# Fitting a helical minibinder to a flavodoxin-like domain

How can a small helical protein grip a surface that is partly oily and partly charged? The target, a flavodoxin-like domain-containing protein, poses this problem. Its site combines nonpolar and aromatic side chains (I98, F136, L137, Y139, I140 and M143) with polar loop residues and the charges of R70, K103 and D107. A binder has to cover the former while accommodating the latter.

Target sequence: MVQNGNDLKDRLPEKTLLVVFSYHHMNTEKVAKVFANVLDAQVKTPRQVNPGELGDYDLIGFGSGIDSGRHYKELLDFADALPRVAGKKAFIFSTSAIVGADKVWKDHSALREKLQAKGYVIVDEFACKGYNTNSFLKYIGGMNKGRPNAEDLKQAEEFALGLKQKLKEM

Starting binder: SNHAELSEEDLQEILNILDGADEEDGTDYLARVFSRMGFDTSSSSVRAALSSLFSSVKRKIKAGDTDDAKEDLRIMRMALAQ

The two are predicted to dock like this:
């Protein structure tokens, strides 16, 4: 009888990297810390990542705040500079002044397109509200003060647990 | 009348008017737009925010970033509604 390690994926630890850019109030970094705890992930800014190390990771999460309907330029430029991959798994996340299913889909579209052009498979996406004092908002005390809140971070945790389960079933 | 949301047509009309306006007229127009939607635009803090909104939108119109300019208007509406 041949002993066979047919469950190679199940026996190898999944390595996860989160590439995160936070501008003000550490909104996206707060969400990323929840993801990192659930996924046992390393968290790096775009500037901290060497492109050659990306091959070491089974899953890469990409996240920033939303500025003018898209992720911040620092993250978008990082995505443009990525080497091509053969179906590496990724997920996208954001914090924003405004969230809603259609808005989030549009907000993520630039990053999604860049990652897919590099050969990534986007397995899921997350967004929640974040405190924003950019531009004209500062004069009226900002928008979404206190966000991400405990409920937002609970939803982030549930998302990451669901993602972990989804990846085991792939 | 009182509008719950800004349609794409509303947003484009606002941009067309602001494109031809100076700061005083543009800020006053924006104050009227949001007041007609039911928001109180009389406070000095809201008036400062509207002047800053005008500057942001005008800069984006001049740069050809019309989608970004529309997003500014949507964000201001949502902020006033909070």
């Amino acid at each position: 009888m041949v002993q066979n390690g047919n469950d190679l994926k199940d026996r190898l630890p999944e390595k996860t990297l989160l590439v995160v850019f936070s501008y003000h109030h550490m909104n996206t970094e707060k969400v990323a810390k929840v993801f990192a705890n659930v996924l046992d992930a390393q968290v790096k800014t775009p500037r901290q990542v060497n492109p050659g190390e990306l091959g070491d990771y089974d899953l890469i999460g990409f996240g920033s705040g939303i500025d003018s309907g898209r992720h911040y330029k620092e993250l978008l430029d990082f995505a443009d500079a990525l080497p091509r991959v053969a179906g590496k798994k990724a997920f996208i996340f954001s914090t924003s002044a405004i969230v809603g299913a259609d808005k989030v889909w549009k907000d993520h579209s630039a990053l999604r397109e860049k990652l897919q052009a590099k050969g990534y498979v986007i397995v899921d996406e997350f967004a929640c509200k974040g405190y924003n004092t950019n531009s004209f908002l500062k004069y009226i005390g900002g928008m979404n003060k206190g966000r991400p809140n405990a409920e937002d971070l609970k939803q982030a945790e549930e998302f990451a647990l669901g993602l972990k389960q989804k990846l085991k079933e792939m | 009348s009182n509008h719950a949301e800004l349609s794409e047509e509303d947003l484009q009309e606002i941009l067309n008017i602001l494109d031809g306006a100076d700061e005083e007229d543009g800020t006053d127009y924006l104050a009227r737009v949001f007041s007609r939607m039911g928001f109180d635009t009389s406070s000095s803090s809201v008036r400062a925010a509207l002047s800053s909104l005008f500057s942001s939108v005008k800069r984006k119109i001049k740069a050809g970033d019309t989608d970004d300019a529309k997003e500014d208007l949507r964000i201001m509406r949502m902020a006033l509604a909070q």

The binder presents helices 3 and 4 to this site. Each trial alters the template, meaning the best design so far, and is judged against it. All structures and binding outcomes here are computed rather than measured.

## Q82->V

What happens when valine replaces the glutamine at the binder's C terminus? The variant underperforms in silico, so the template is unchanged.

Q82 hydrogen-bonds to the backbone of target G142 and N144 and rests against M143. With valine, the model cannot place the binder reliably. A short hydrocarbon side chain cannot supply the hydrogen bonds of an amide, which probably explains the loss.

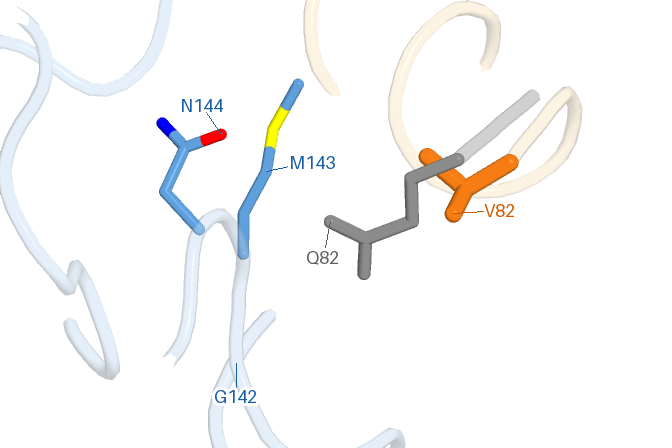
Q82->V is shown near target G142, M143 and N144, with the old side chain in gray, the new one in orange and target residues in blue. In every panel, a dashed line is a polar contact in that particular model; some don't hold up in repeat predictions, and the text doesn't count them.

## S45->M

How does the binder respond to methionine in place of S45, in helix 3? The substitution is predicted to be tolerated, with no clear gain, and is not kept.

Serine only grazes target Y139 and I140, and methionine does the same. Extra nonpolar length apparently earns little unless it settles against the target.

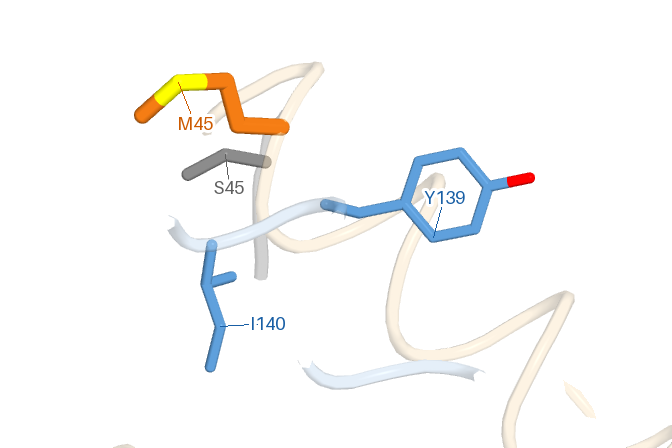
S45->M is shown beside target Y139 and I140.

## Q82->K

Can lysine stand in for the terminal glutamine? By the model, this variant is less likely to bind, and Q82 stays.

Glutamine's links to the target's G142–N144 loop give way to an uncertain binding arrangement. Lysine is long and can donate hydrogen bonds, but it adds a charge and cannot accept them. Together with the valine result, this suggests that the loop suits a neutral amide.

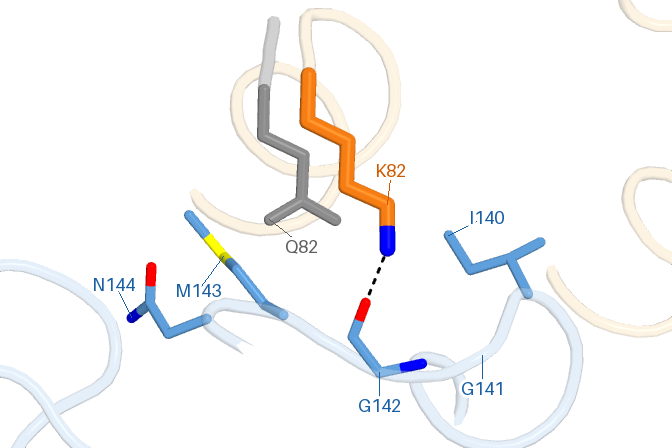
Q82->K is shown with target I140, G141, G142, M143 and N144.

## E71->V

What follows from exchanging E71, in helix 4, for valine? The design performs about as well in silico, and the template keeps its glutamate.

E71 forms a salt bridge with target K103, whereas valine packs against that lysine. Lysine has a hydrocarbon stem beneath its charged tip, so nonpolar contact may compensate for the lost ion pair.

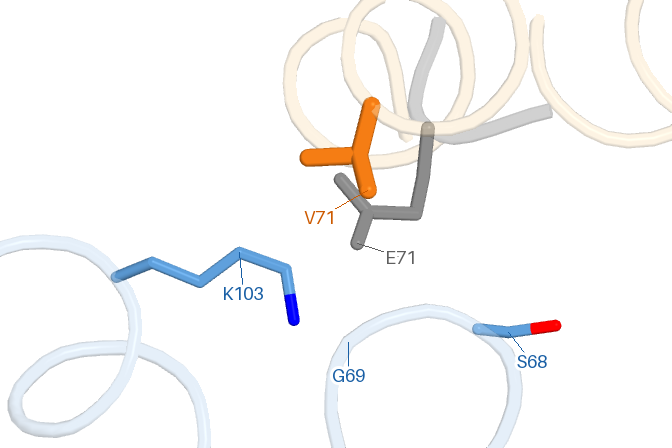
E71->V is shown near target S68, G69 and K103.

## A79->L

How does leucine fare at A79, near the end of helix 4? It is predicted to be severely damaging and is discarded.

Alanine sits against target M143, while the leucine variant has no dependable modelled placement. The likely cause is crowding: where a methyl group already meets the target, a larger branched side chain could force the surfaces apart.

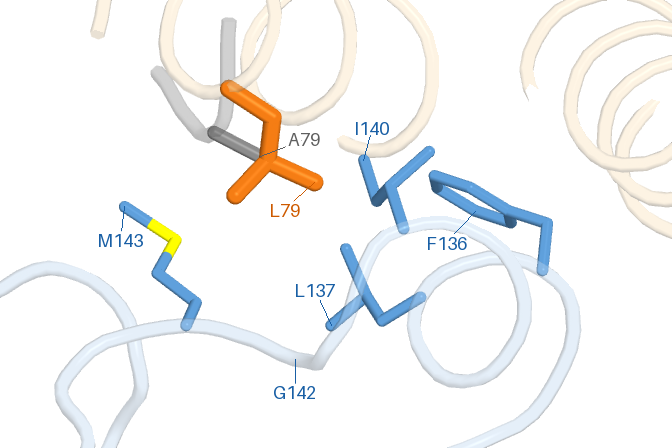
A79->L is shown among target F136, L137, I140, G142 and M143.

## R74->I

What is the effect of isoleucine in place of R74, in helix 4? This variant outperforms the template in silico and replaces it.

Both side chains merely brush target I98, so the contacts do not explain the gain. A nonpolar residue may be a better neighbor for I98 than a charged one, though that is an inference.

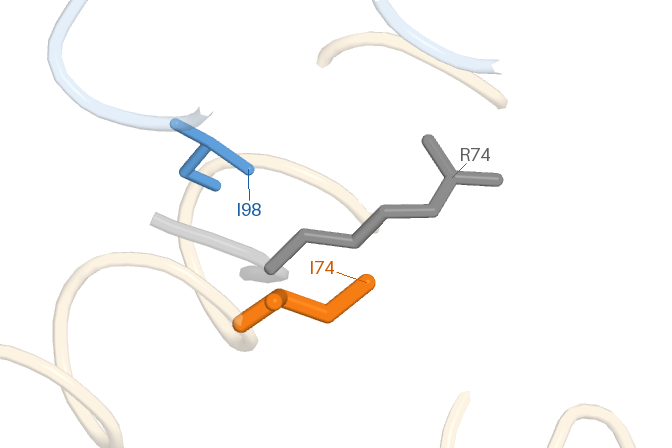
R74->I is shown beside target I98.

## I74->H

Does histidine serve at the same position? The substitution is predicted to be damaging, so I74 is carried forward.

Isoleucine's light touch on target I98 disappears, and histidine finds no lasting partner on the target. With arginine and histidine both behind isoleucine, this edge of the interface seems to prefer a nonpolar side chain.

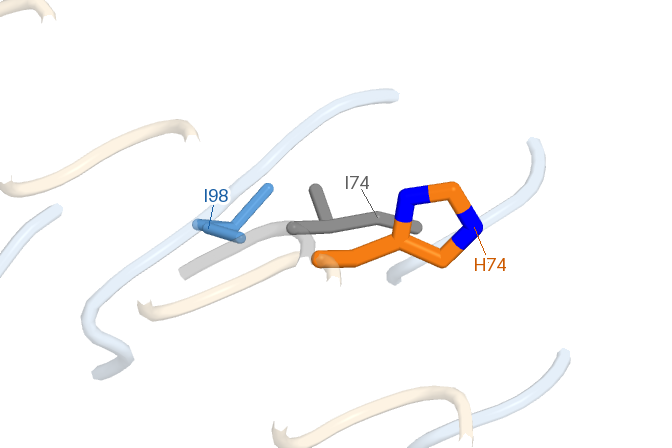
I74->H is shown with target I98.

## S7->T

What comes of replacing S7, in a loop near the binder's N terminus, with threonine? The variant is more likely to bind, by the model, and becomes the template.

Neither residue makes sustained contact with the target, so the interface offers no explanation. The added methyl group might influence the binder's own structure.

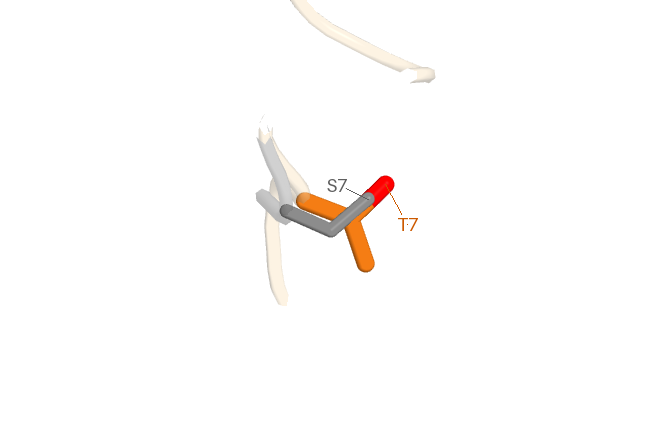
S7->T is shown with no target residue close enough to be drawn.

## L53->M

How does methionine compare with leucine at position 53, in helix 3? It underperforms in silico, and L53 remains.

Both residues lie against target F136, so the contact itself survives. Leucine's branched shape may fit the ring more snugly than the flexible methionine does. Similar hydrophobicity does not make side chains interchangeable.

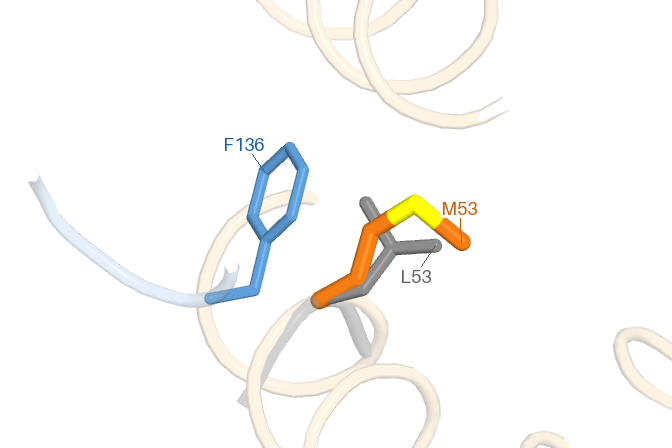
L53->M is shown next to target F136.

## L53->F + K60->N + Q82->T

What happens when two helix 3 positions and the C terminus change together? By the model, the design is far less likely to bind, and all three substitutions are dropped.

In the template, L53 meets target F136, K60 hydrogen-bonds to target S68, and Q82 holds the G142–N144 loop. The variant yields no trustworthy arrangement of the complex. Phenylalanine may be too bulky, and asparagine and threonine too short, but this trial cannot divide the blame.

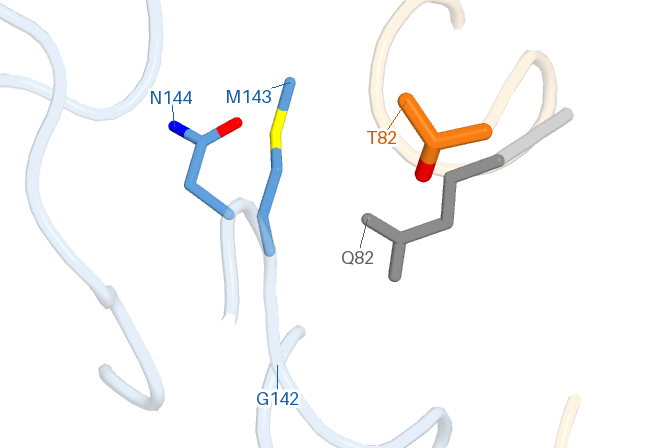
Q82->T, one of the three substitutions, is shown near target G142, M143 and N144.

## E71->H

What does histidine do in place of E71, in helix 4? The variant underperforms by a wide margin in silico, leaving the template as it is.

Glutamate pairs with target K103, although it also lies near the like charge of target D107. Histidine only skims I98 and K103. Since valine is tolerated here, losing the salt bridge is unlikely to be the whole cause. Histidine seems to give it up without packing well in return.

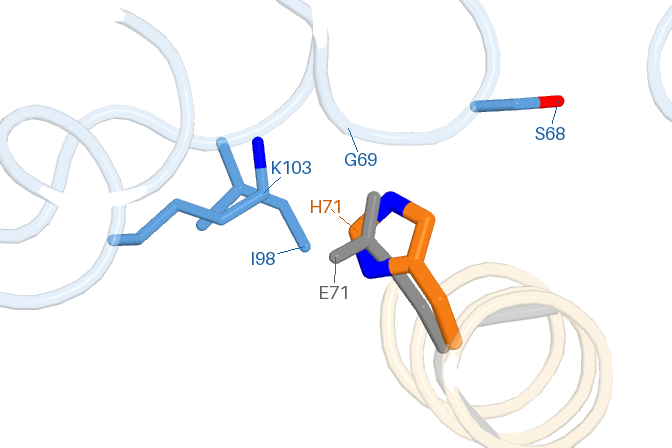
E71->H is shown with target S68, G69, I98 and K103.

## M76->W

How does the design take tryptophan at M76, in helix 4? The prediction is of heavy damage, so methionine stays.

M76 nestles against target F136 and I140. With tryptophan, the model no longer settles on a convincing complex. A rigid double ring probably cannot fit a space that methionine fills by bending.

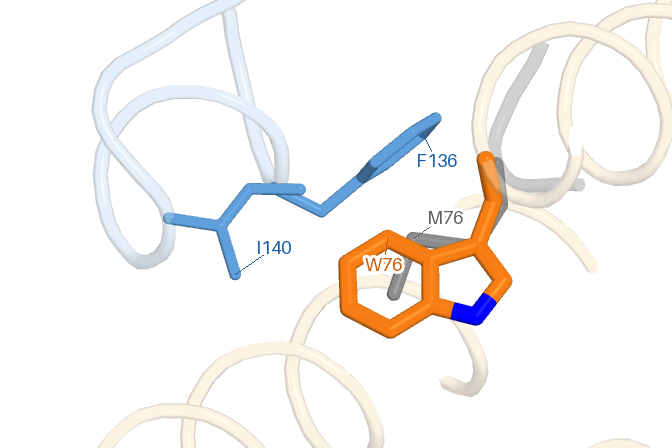
M76->W is shown beside target F136 and I140.

## F54->Y + D65->R + M78->A

What results from changing helix 3, the following loop and helix 4 at once? The combination is predicted to be advantageous, and all three substitutions enter the template.

Binder position 54 has no persistent target contact as either phenylalanine or tyrosine. D65 has none either, while R65 comes near target R70, a pairing of like charges that would normally be unfavorable. M78 touches target I98 and M143, and alanine retains only I98.

These contacts do not account for the gain. Alanine favors helices and might relieve crowding, but no substitution is tested alone, so none can take the credit.

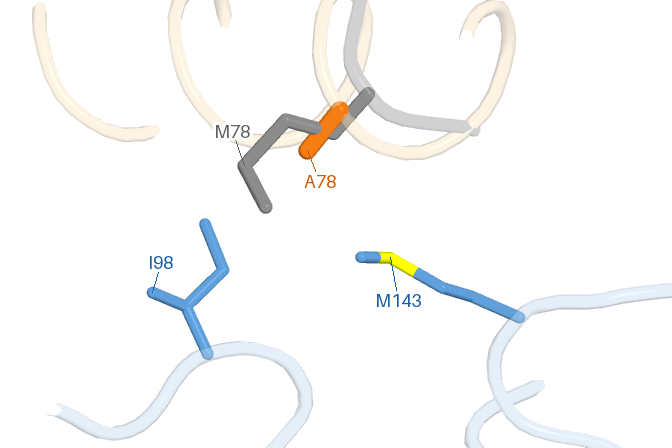
M78->A, one of the three substitutions, is shown with target I98 and M143.

## V46->I + S56->T + D68->R

How do two modest changes in helix 3 fare alongside a charge reversal in helix 4? Together they underperform in silico, and none is kept.

Binder position 46 grazes target I140 with either side chain. S56 lightly touches target S135 and F136, while T56 gains a hydrogen bond to S135. Binder D68 rests on target S68 and forms a salt bridge with R70. Arginine still touches S68, and gains a salt bridge and a backbone hydrogen bond with target D67, but it now presses a positive charge against R70.

Elsewhere, binder E71 gains contact with target S68 and G69, and binder D72 hydrogen-bonds to S68, while binder I75 loses target I98. The repulsion and lost nonpolar packing may outweigh the new polar bonds, although the individual effects cannot be separated.

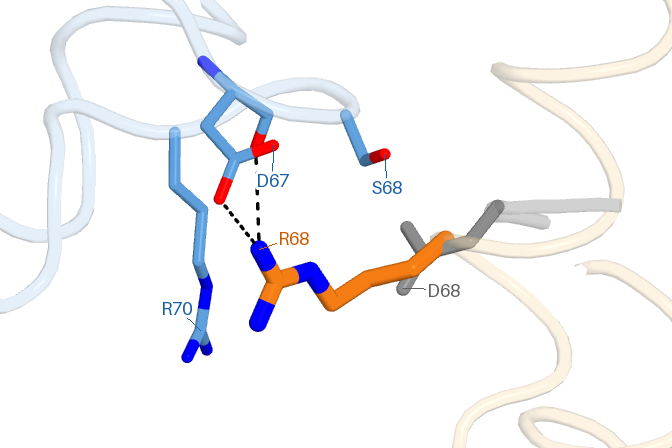
D68->R, one of the three substitutions, is shown with target D67, S68 and R70.

## K60->R

Can arginine take over from K60, in helix 3? The model makes this variant less likely to bind, so the template retains lysine.

Either residue hydrogen-bonds to target S68, but with arginine, binder D68 no longer packs against that serine. The broader guanidinium group may disturb the local fit even though the charge is conserved.

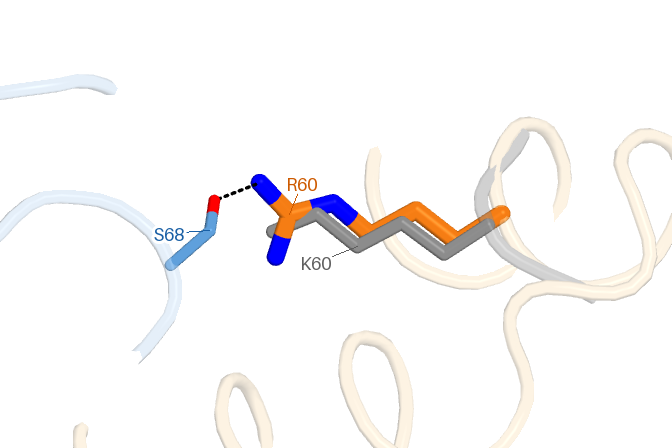
K60->R is shown next to target S68.

## S56->L

What does leucine bring in place of S56, in helix 3? It leaves the predicted likelihood of binding about the same and is not adopted.

Serine makes glancing contact with target S135 and F136, whereas leucine packs against F136. That ring already has several binder neighbors, so further coverage may add little.

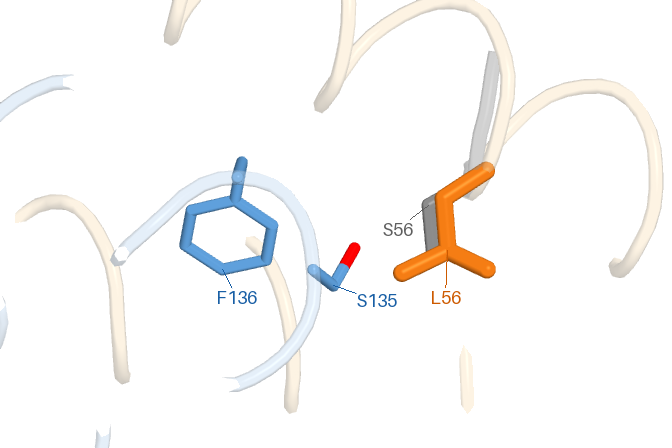
S56->L is shown near target S135 and F136.

## The resulting design

The best design carries S7->T + F54->Y + D65->R + R74->I + M78->A. It far outperforms the starting binder in silico, and its interface is predicted with confidence.

Final binder: SNHAELTEEDLQEILNILDGADEEDGTDYLARVFSRMGFDTSSSSVRAALSSLYSSVKRKIKAGRTDDAKEDLIIMRAALAQ

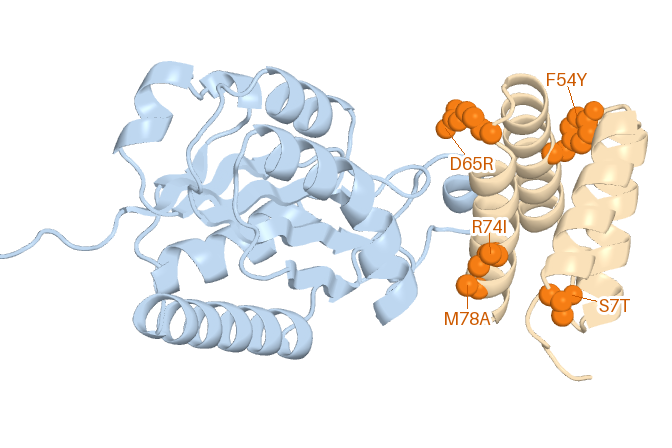
The whole final complex is shown with the target in pale blue, the binder in pale orange and the side chains that differ from the start as orange spheres.

## What this target wants from a binder

The predictions favor a closely fitted, mostly nonpolar center. Binder S52, L53, D72, I75 and M76 surround target F136, with I75 also reaching I98 and L137, and M76 reaching I140. Binder A48 and S52 meet target Y139, A78 meets I98, and A79 meets M143. Among the residues tried, the model prefers branched leucine at 53, flexible methionine at 76, small alanine at 79 and nonpolar isoleucine at the peripheral position 74.

Around this center, it favors glutamine at binder position 82 for the backbone of target G142 and N144, and lysine at 60 for target S68. An acid at binder position 68 complements target R70, though it is tested only in combination. Position 71 can engage target K103 through either glutamate's charge or valine's packing.

The predictions argue against bulk at 76 and 79, histidine at 71 and 74, and replacing the terminal amide. Even conservative exchanges at 53 and 60 carry a predicted cost, while larger nonpolar side chains at 45 and 56 bring no clear benefit.